A valine on a strand of the target, ringed by binder side chains, is the most distinctive residue of this site. The target is 4a-hydroxytetrahydrobiopterin dehydratase from a Verrucomicrobiales bacterium, and the binder is a 115-residue nanobody. All structures and outcomes here come from computation, not from experiment.

Target sequence: MPVKITDDQLPRLLHDHPGWTVEGGQLARVFVFGSYLDGVEFARRVAIEAEALNHHPDIHIGWRKVTLRVSTHSAMAITTLDFDFVERAGAVWAAFAGS

Starting nanobody: QVQLVESGGGLVQAGGSLRLSCAASGFKSSKYQSYWYRQAPGKEREWVAAIIWDGDYTEYADSVKGRFTISRDNAKNTVYLQMNSLKPEDTAVYYCYVDPRNSYWGQGTQVTVSA

Predicted structure:
Amino acid sequence: MPVKITDDQLPRLLHDHPGWTVEGGQLARVFVFGSYLDGVEFARRVAIEAEALNHHPDIHIGWRKVTLRVSTHSAMAITTLDFDFVERAGAVWAAFAGS
Amino acid sequence: QVQLVESGGGLVQAGGSLRLSCAASGFKSSKYQSYWYRQAPGKEREWVAAIIWDGDYTEYADSVKGRFTISRDNAKNTVYLQMNSLKPEDTAVYYCYVDPRNSYWGQGTQVTVSA
Repeated sequence: MPVKITDDQLPRLLHDHPGWTVEGGQLARVFVFGSYLDGVEFARRVAIEAEALNHHPDIHIGWRKVTLRVSTHSAMAITTLDFDFVERAGAVWAAFAGS
Repeated sequence: QVQLVESGGGLVQAGGSLRLSCAASGFKSSKYQSYWYRQAPGKEREWVAAIIWDGDYTEYADSVKGRFTISRDNAKNTVYLQMNSLKPEDTAVYYCYVDPRNSYWGQGTQVTVSA
């Protein structure tokens, strides 16, 4: 069962996930790429993780930019399930970016 | 061992300009994307700008488009944020972030814009 993240918990969780912000009640992150197709491939790999978790972000693919937004609609809030997604998206990004 | 040091903040009147710097060290590759974020007192952190490693693509939050310019000097491993036409609502601590090895938001650099 997803657990709502409290206002007291949120700053520490965001500190642990650099790059993520809160916009309109959703966790959000902007990723930029050296090519349009790199962004599309990143989005594809993120979508595979979202399917595995059965929890899906909004994925916006723009020119060499991908924006992810996620919240738990059934809870009308950000929950632990959203941060589970953030962890998976982070793993995709780390492997993809090749740093 | 990645280290990011922000500098260049200060107090400026509305309409003024500041240039922030983010010096990065400890990277094994120069091919990394860089971002600026900011956080005002009592507000959530927000993304401001991004630049790819070779400098040929930049993106901005709508609130700063046309006023802020992100750039980088790969020889100095430094990312800049030129902030023009500053407004009181730009008052915040500004943080740089470099993917994927940034383990800290550093202390940031304070920008204060007075009316």

Numbering runs sequentially along each chain, without an antibody scheme. Initially, the binder's CDR1 and CDR2 surround target Val32, and CDR2 also reaches target Trp63, Arg64 and Lys65. CDR3 meets target Arg29 and Trp93, and joins the framework in covering the target loop at Pro18 and Gly19. Each design adds mutations to the template, meaning the best design so far.

Does D56F with D99S improve binding, or is it a liability?

Prediction: It is a serious liability. In the template, binder Asp56 forms a salt bridge with target Arg64, while binder Asp99 pairs with target Arg29 and hydrogen-bonds to Trp93. Removing both negative charges may explain why no reliable complex emerges.

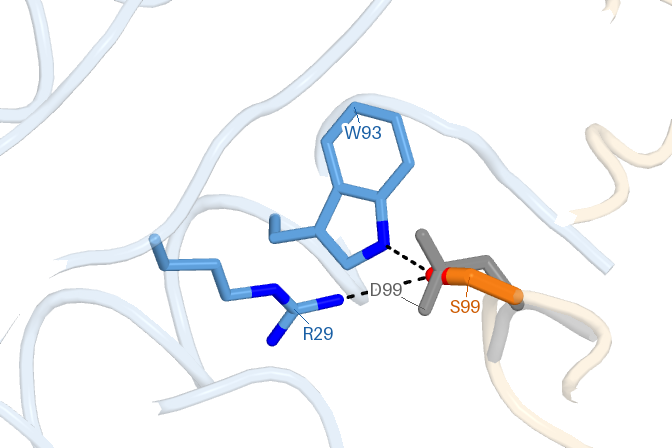
D99S beside target Arg29 and Trp93, with the old side chain gray, the new one orange and target residues blue. Only one of the repeated predictions is pictured each time, with dashes for its possible hydrogen bonds; only those that persist from model to model count as bonds in the text.

What would you expect from I51V, Y97K and R101N together?

Prediction: Expect much weaker binding, with no dependable pose. Binder Ile51 and Arg101 make little or no contact, but Tyr97 in CDR3 rests on target Pro18 and Gly19 and hydrogen-bonds to Arg29. Trading that ring for a positive charge near an arginine is a plausible cause.

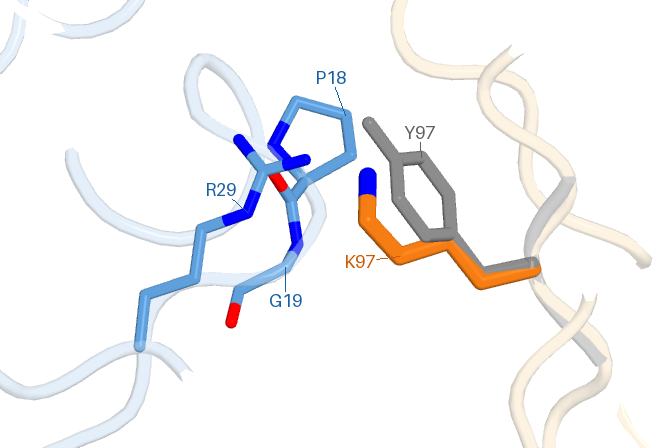
Y97K laid onto the template's pose, with target Pro18, Gly19 and Arg29.

Consider A50E, Y57G and N102Y. Do they raise, lower or preserve binding?

Prediction: They lower it sharply, leaving the binder's placement uncertain. In CDR2, Ala50 and Tyr57 both lie against target Val32, and the tyrosine also covers Trp63 and Arg64. Glycine removes that cover, and glutamate probably crowds a charge against the nonpolar valine. Binder Asn102 has no steady contact to lose.

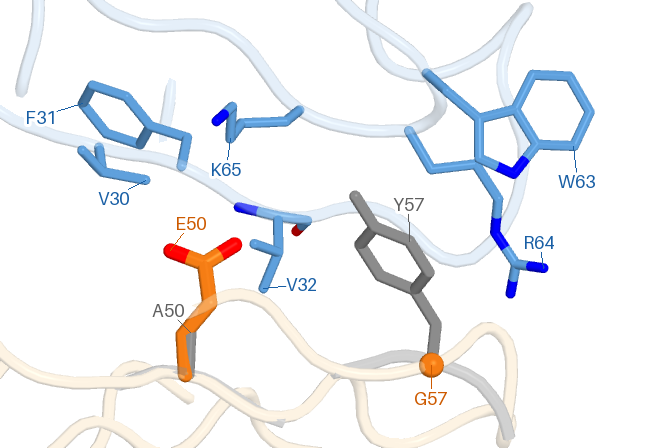
Y57G and A50E laid onto the template's pose, near target Val32, Trp63 and Arg64.

A quick check on I52M, Y57W and Y97G: gain, loss or wash?

Prediction: A large loss. Binder Ile52 and Tyr57 pack around target Val32, and binder Tyr97 covers target Pro18, so two patches change together. Without a trustworthy pose, the reshaped CDR2 and the missing CDR3 ring both remain suspects.

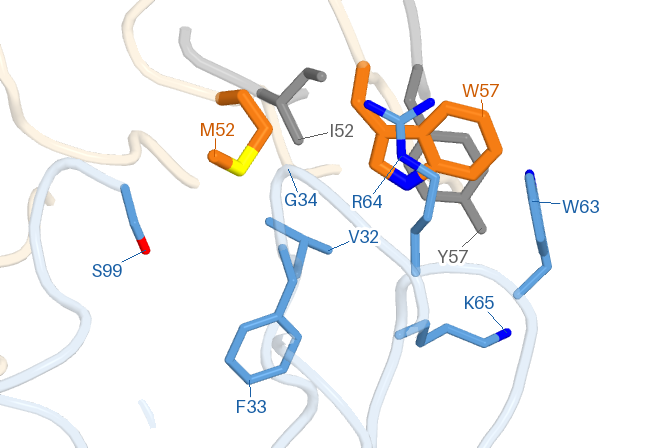
Y57W and I52M with target Val32, Phe33, Trp63 and Arg64.

In the model, do Y57L and R101H tighten or loosen the complex?

Prediction: They loosen it greatly, and no clear pose remains. Binder Arg101 only grazes target Ser99, so suspicion falls on position 57. Leucine is hydrophobic, but lacks the flat face that tyrosine presents to target Val32, Trp63 and Arg64.

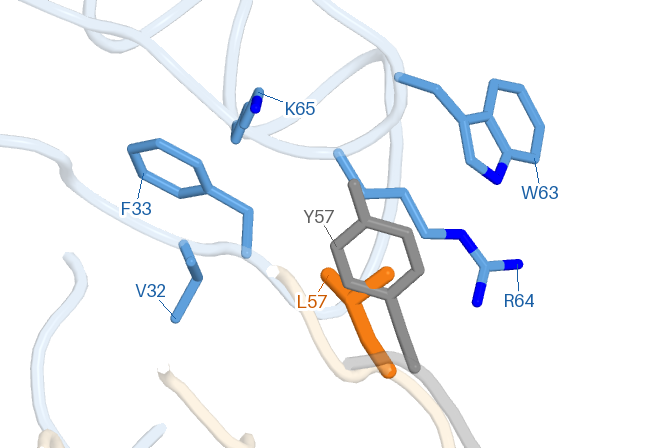
Y57L with target Val32, Trp63 and Arg64.

Are Q33K and Y35W good or bad news for binding?

Prediction: Very bad news. Both original CDR1 side chains lean on target Val32. A new charge and a bulkier ring may not fit around it, though the model offers no credible complex to confirm this.

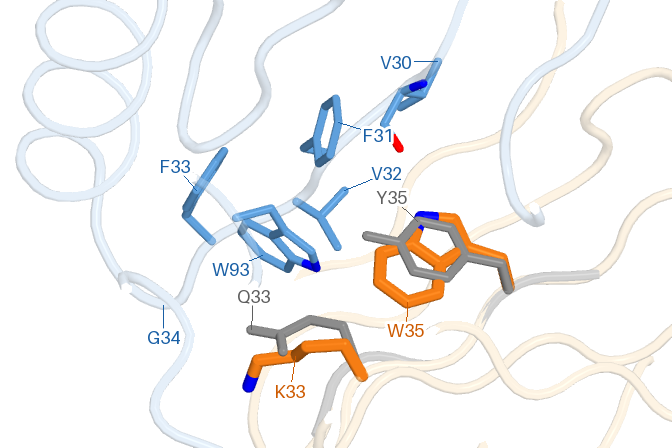
Y35W and Q33K laid onto the template's pose, near target Val32 and Trp93.

Does I52Y with E59W help binding or hinder it?

Prediction: It hinders it severely, and the binder finds no settled position. Binder Ile52 and Glu59 flank target Val32, with the glutamate also forming a salt bridge to target Lys65. The mutations remove that charge and may overfill the space around the valine.

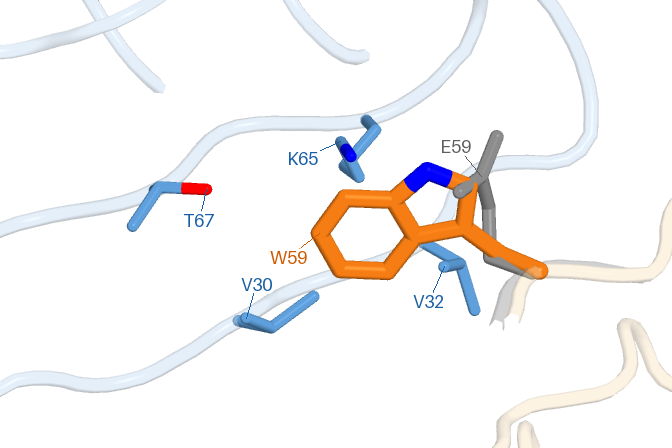
E59W laid onto the template's pose, with target Val30, Val32 and Lys65.

What should happen with Y35N, Y57G and D99T?

Prediction: Expect far weaker binding. The binder gives up rings that pack against target Val32, along with the carboxylate that holds target Arg29 and Trp93. Any of these losses could account for the lack of a convincing pose.

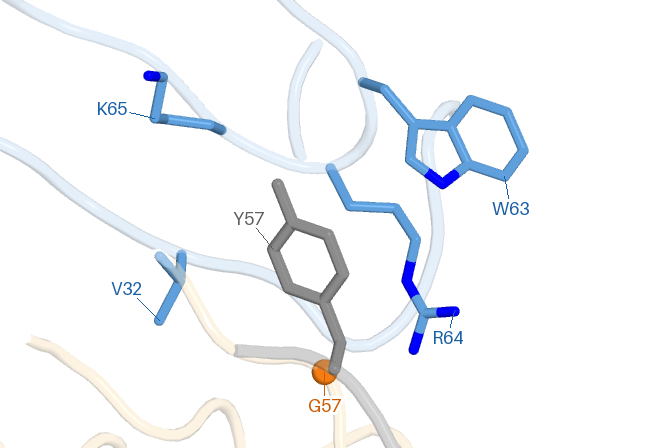
Y57G laid onto the template's pose, with target Val32, Trp63 and Arg64.

Take P100G alone. Does binding rise, fall or hold?

Prediction: It falls. Pro100 in CDR3 has no steady contact, and glycine only brushes target Ala97 and Gly98. Elsewhere, binder Arg45 gains packing on target Thr21, but binder Asp56 loses its salt bridge to target Arg64 and binder Glu59 leaves target Val32. A more flexible loop may shift the whole fit.

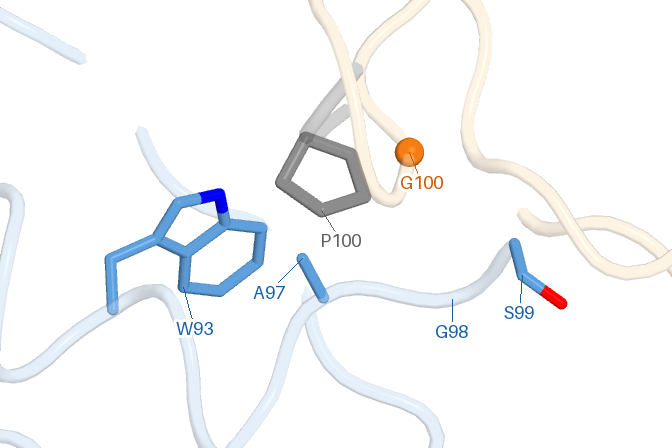
P100G with target Trp93, Ala97, Gly98 and Ser99.

Y57L with R101N: gain, loss or wash?

Prediction: A heavy loss, without a reliable pose. Leucine at binder position 57 now fares poorly alongside two different replacements for the peripheral Arg101. That strengthens, without proving, the case for a ring against target Val32, Trp63 and Arg64.

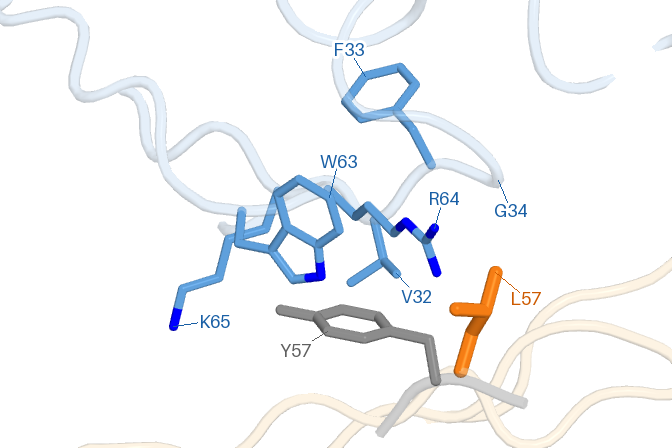
Y57L near target Val32, Trp63, Arg64 and Lys65.

Do K31R, Y57F and Y97F tighten or loosen the modelled complex?

Prediction: They tighten it, and this design becomes the template. Both phenylalanines keep the tyrosines' packing, while hydrogen bonds to target Arg29 and the Trp63 backbone disappear, suggesting that the rings matter more than the hydroxyls. In CDR1, Arg31 grazes target Ala97 and Gln33 gains a hydrogen bond to the backbone of target Val32, though binder Glu59 slips off that valine. No single mutation can take the credit.

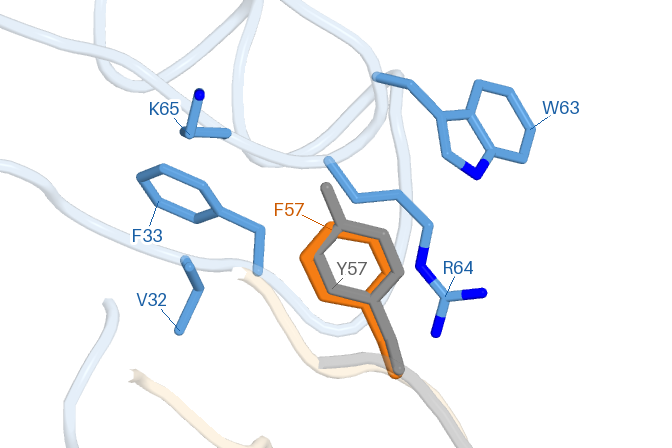
Y57F with target Val32, Trp63 and Arg64.

What is the news for binding with Y35W, D56W and E59Y?

Prediction: Binding suffers badly, and the pose becomes uncertain. Binder Asp56 and Glu59 surrender the charges that pair with target Arg64 and Lys65. Tryptophan may also be too large for the place that binder Tyr35 fills beside target Val32.

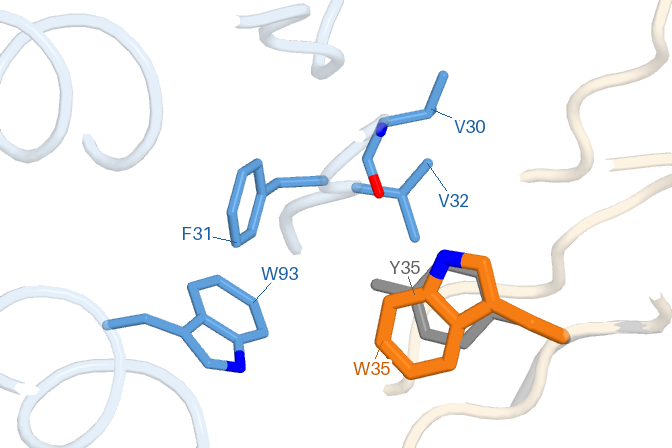
Y35W laid onto the template's pose, with target Val30, Val32 and Trp93.

Is S103G an improvement or a liability?

Prediction: It improves binding and joins the template. This CDR3 position only skims target Pro18, before and after. In the framework, Trp105 picks up packing against target Gly19 as Tyr37 loses it. Glycine may let the neighbouring tryptophan settle, but the contacts alone explain little.

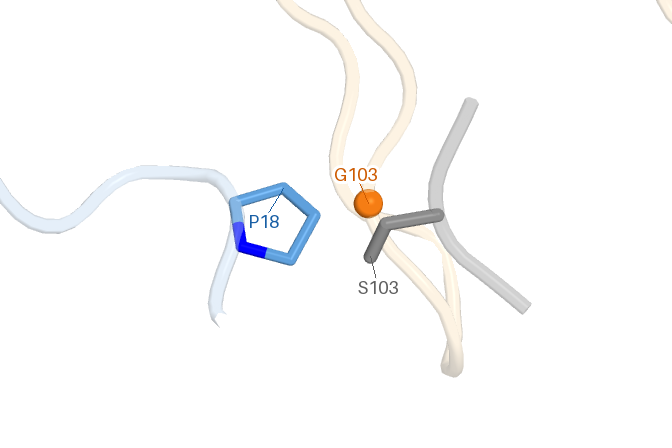
S103G beside target Pro18.

What would you expect if S29A and Q33E were applied?

Prediction: Expect much weaker binding. Binder position 29 loses a faint contact with target Ser99. Binder Glu33 still packs against target Val32 and Trp93, but its hydrogen bond goes to the backbone of Gly98 instead of Val32. Unlike glutamine, a charged glutamate side chain cannot donate a hydrogen bond and is costly to bury, which may outweigh new contacts from binder Glu44 to target Glu23 and Gly24.

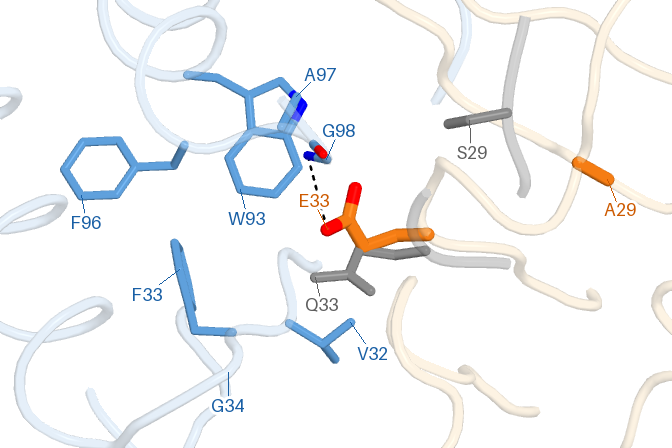
Q33E and S29A with target Val32, Trp93 and Gly98.

Consider S29Q, Y32L and D56Y. Is binding raised, lowered or preserved?

Prediction: It is greatly lowered, with no dependable complex. Binder Ser29 and Tyr32 only brush the end of the target chain, whereas binder Asp56 pairs with target Arg64. The lost salt bridge, the added bulk or an altered CDR1 shape could be responsible.

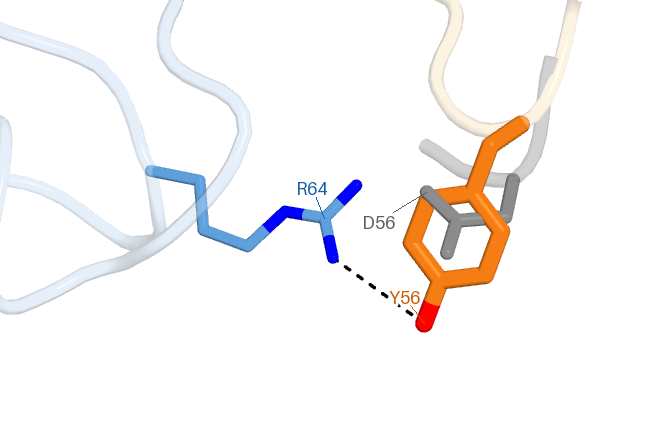
D56Y beside target Arg64.

A quick check on S29L with G103Q: gain, loss or wash?

Prediction: A loss. Binder Leu29 drops the light contact with target Ser99, and binder Gln103 merely skims target His15 and Pro18. Packing on target Gly19 passes from binder Trp105 back to Tyr37, reversing the shift seen with S103G and suggesting that position 103 does better without a side chain.

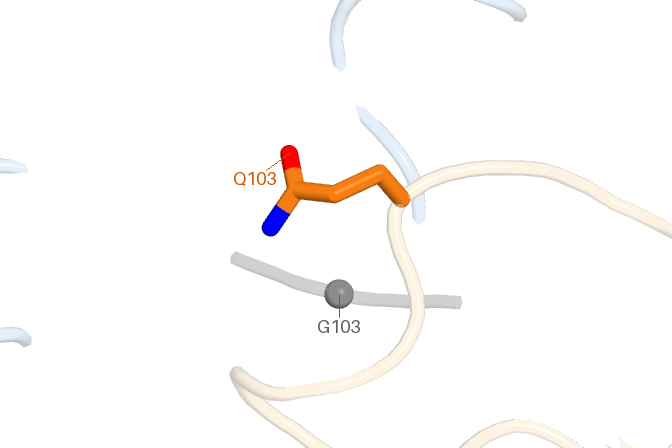
G103Q, with the old binder laid onto the new pose and no target residue near enough to draw.

In the model, do F97M and P100G tighten or loosen the complex?

Prediction: They tighten it, and both enter the template. Binder Met97 keeps the ring's contact with target Pro18 but not with Gly19 or Arg29. The backbone of binder Gly100 hydrogen-bonds to target Trp93, which proline only grazes, and binder Tyr37 and Trp105 gain packing on target Gly19 and His15, respectively. Since P100G alone weakens an earlier template, its value seems to depend on its neighbours, perhaps Met97 or Gly103.

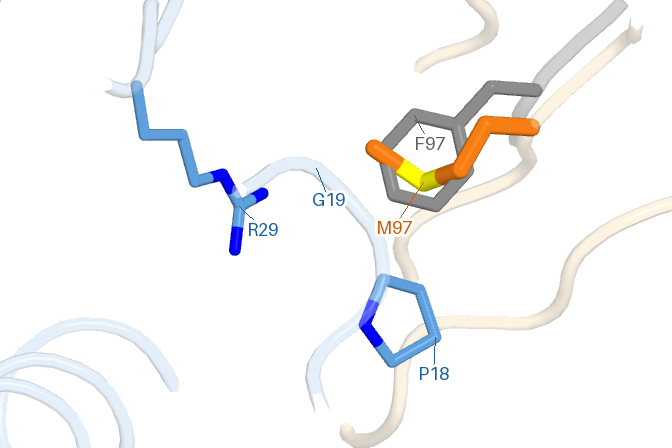
F97M with target Pro18, Gly19 and Arg29.

Are F57L and D99G good or bad news for binding?

Prediction: Very bad news, with no credible pose. The binder loses its ring against target Val32, Trp63 and Arg64, and its carboxylate at target Arg29 and Trp93. Both changes echo earlier losses, but their shares cannot be separated.

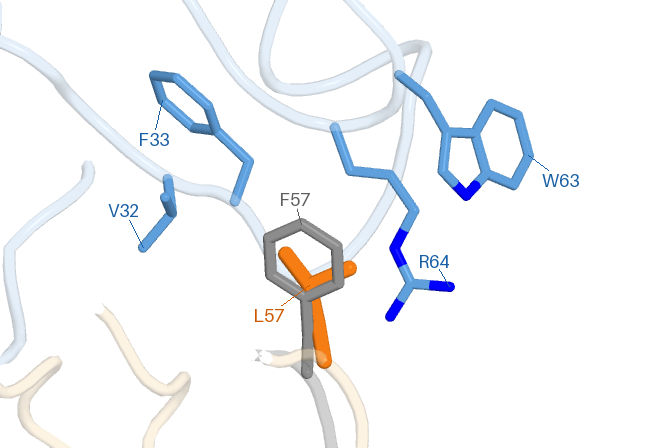
F57L with target Val32, Phe33, Trp63 and Arg64.

Does Q33N with I52L improve binding, or is it a liability?

Prediction: It improves binding, and both mutations are kept. The shorter binder Asn33 leaves target Trp93 but retains its packing and backbone hydrogen bond at Val32. Binder Leu52 extends isoleucine's packing on target Val32 and Phe33 to Gly34. Binder Trp47 and Met97 gain contact with target Lys65 and Gly19, respectively, and binder Asp99 now bonds to target Trp93 through its backbone. The salt bridges to target Arg64 and Lys65 vanish, so better packing appears to outweigh them.

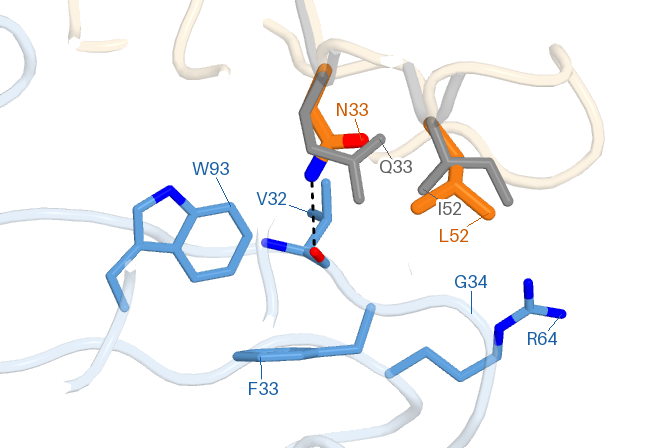
I52L and Q33N with target Val32, Phe33, Gly34 and Trp93.

This last design is the best overall, predicted to bind far better than the start. It carries K31R, Q33N, I52L, Y57F, Y97M, P100G and S103G.

Final nanobody: QVQLVESGGGLVQAGGSLRLSCAASGFKSSRYNSYWYRQAPGKEREWVAAILWDGDFTEYADSVKGRFTISRDNAKNTVYLQMNSLKPEDTAVYYCMVDGRNGYWGQGTQVTVSA

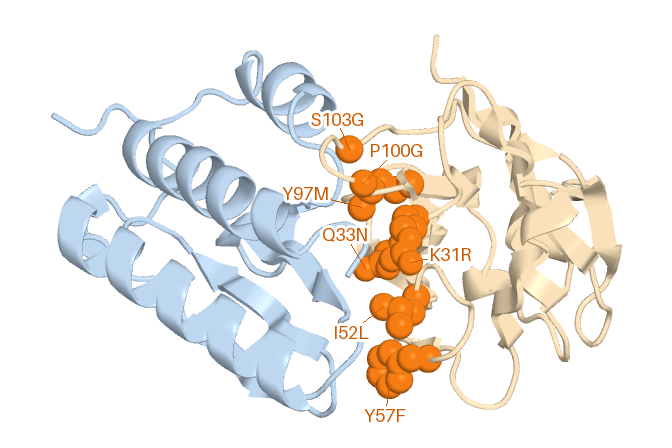
The final complex, with the target pale blue, the binder pale orange and side chains that differ from the start as orange spheres.

What does this target want from a binder?

The predictions favor a snug, mostly nonpolar collar around target Val32. On the binder, that means Tyr35, a small Ala50, an aliphatic residue such as leucine at 52, phenylalanine or tyrosine at 57, and a neutral amide at 33 to bond with the target backbone. Nearby, binder Arg31 and Trp53 hydrogen-bond to the backbone of target Gly98 and Ser99.

In CDR3, they favor Asp99 facing target Arg29 and Trp93, a hydrophobic side chain at 97 against target Pro18, and glycine at 103, with glycine at 100 favored only in that setting. Framework Tyr37 and Trp105 complete the cover over target Pro18 and Gly19.

They disfavor new charges or larger rings around target Val32, and removal of the binder's ring at 57 or acid at 99. The salt bridges from binder positions 56 and 59 appear dispensable, yet every design with an aromatic residue at either fares poorly. Because most mutations come in groups, these preferences for single positions remain inferences.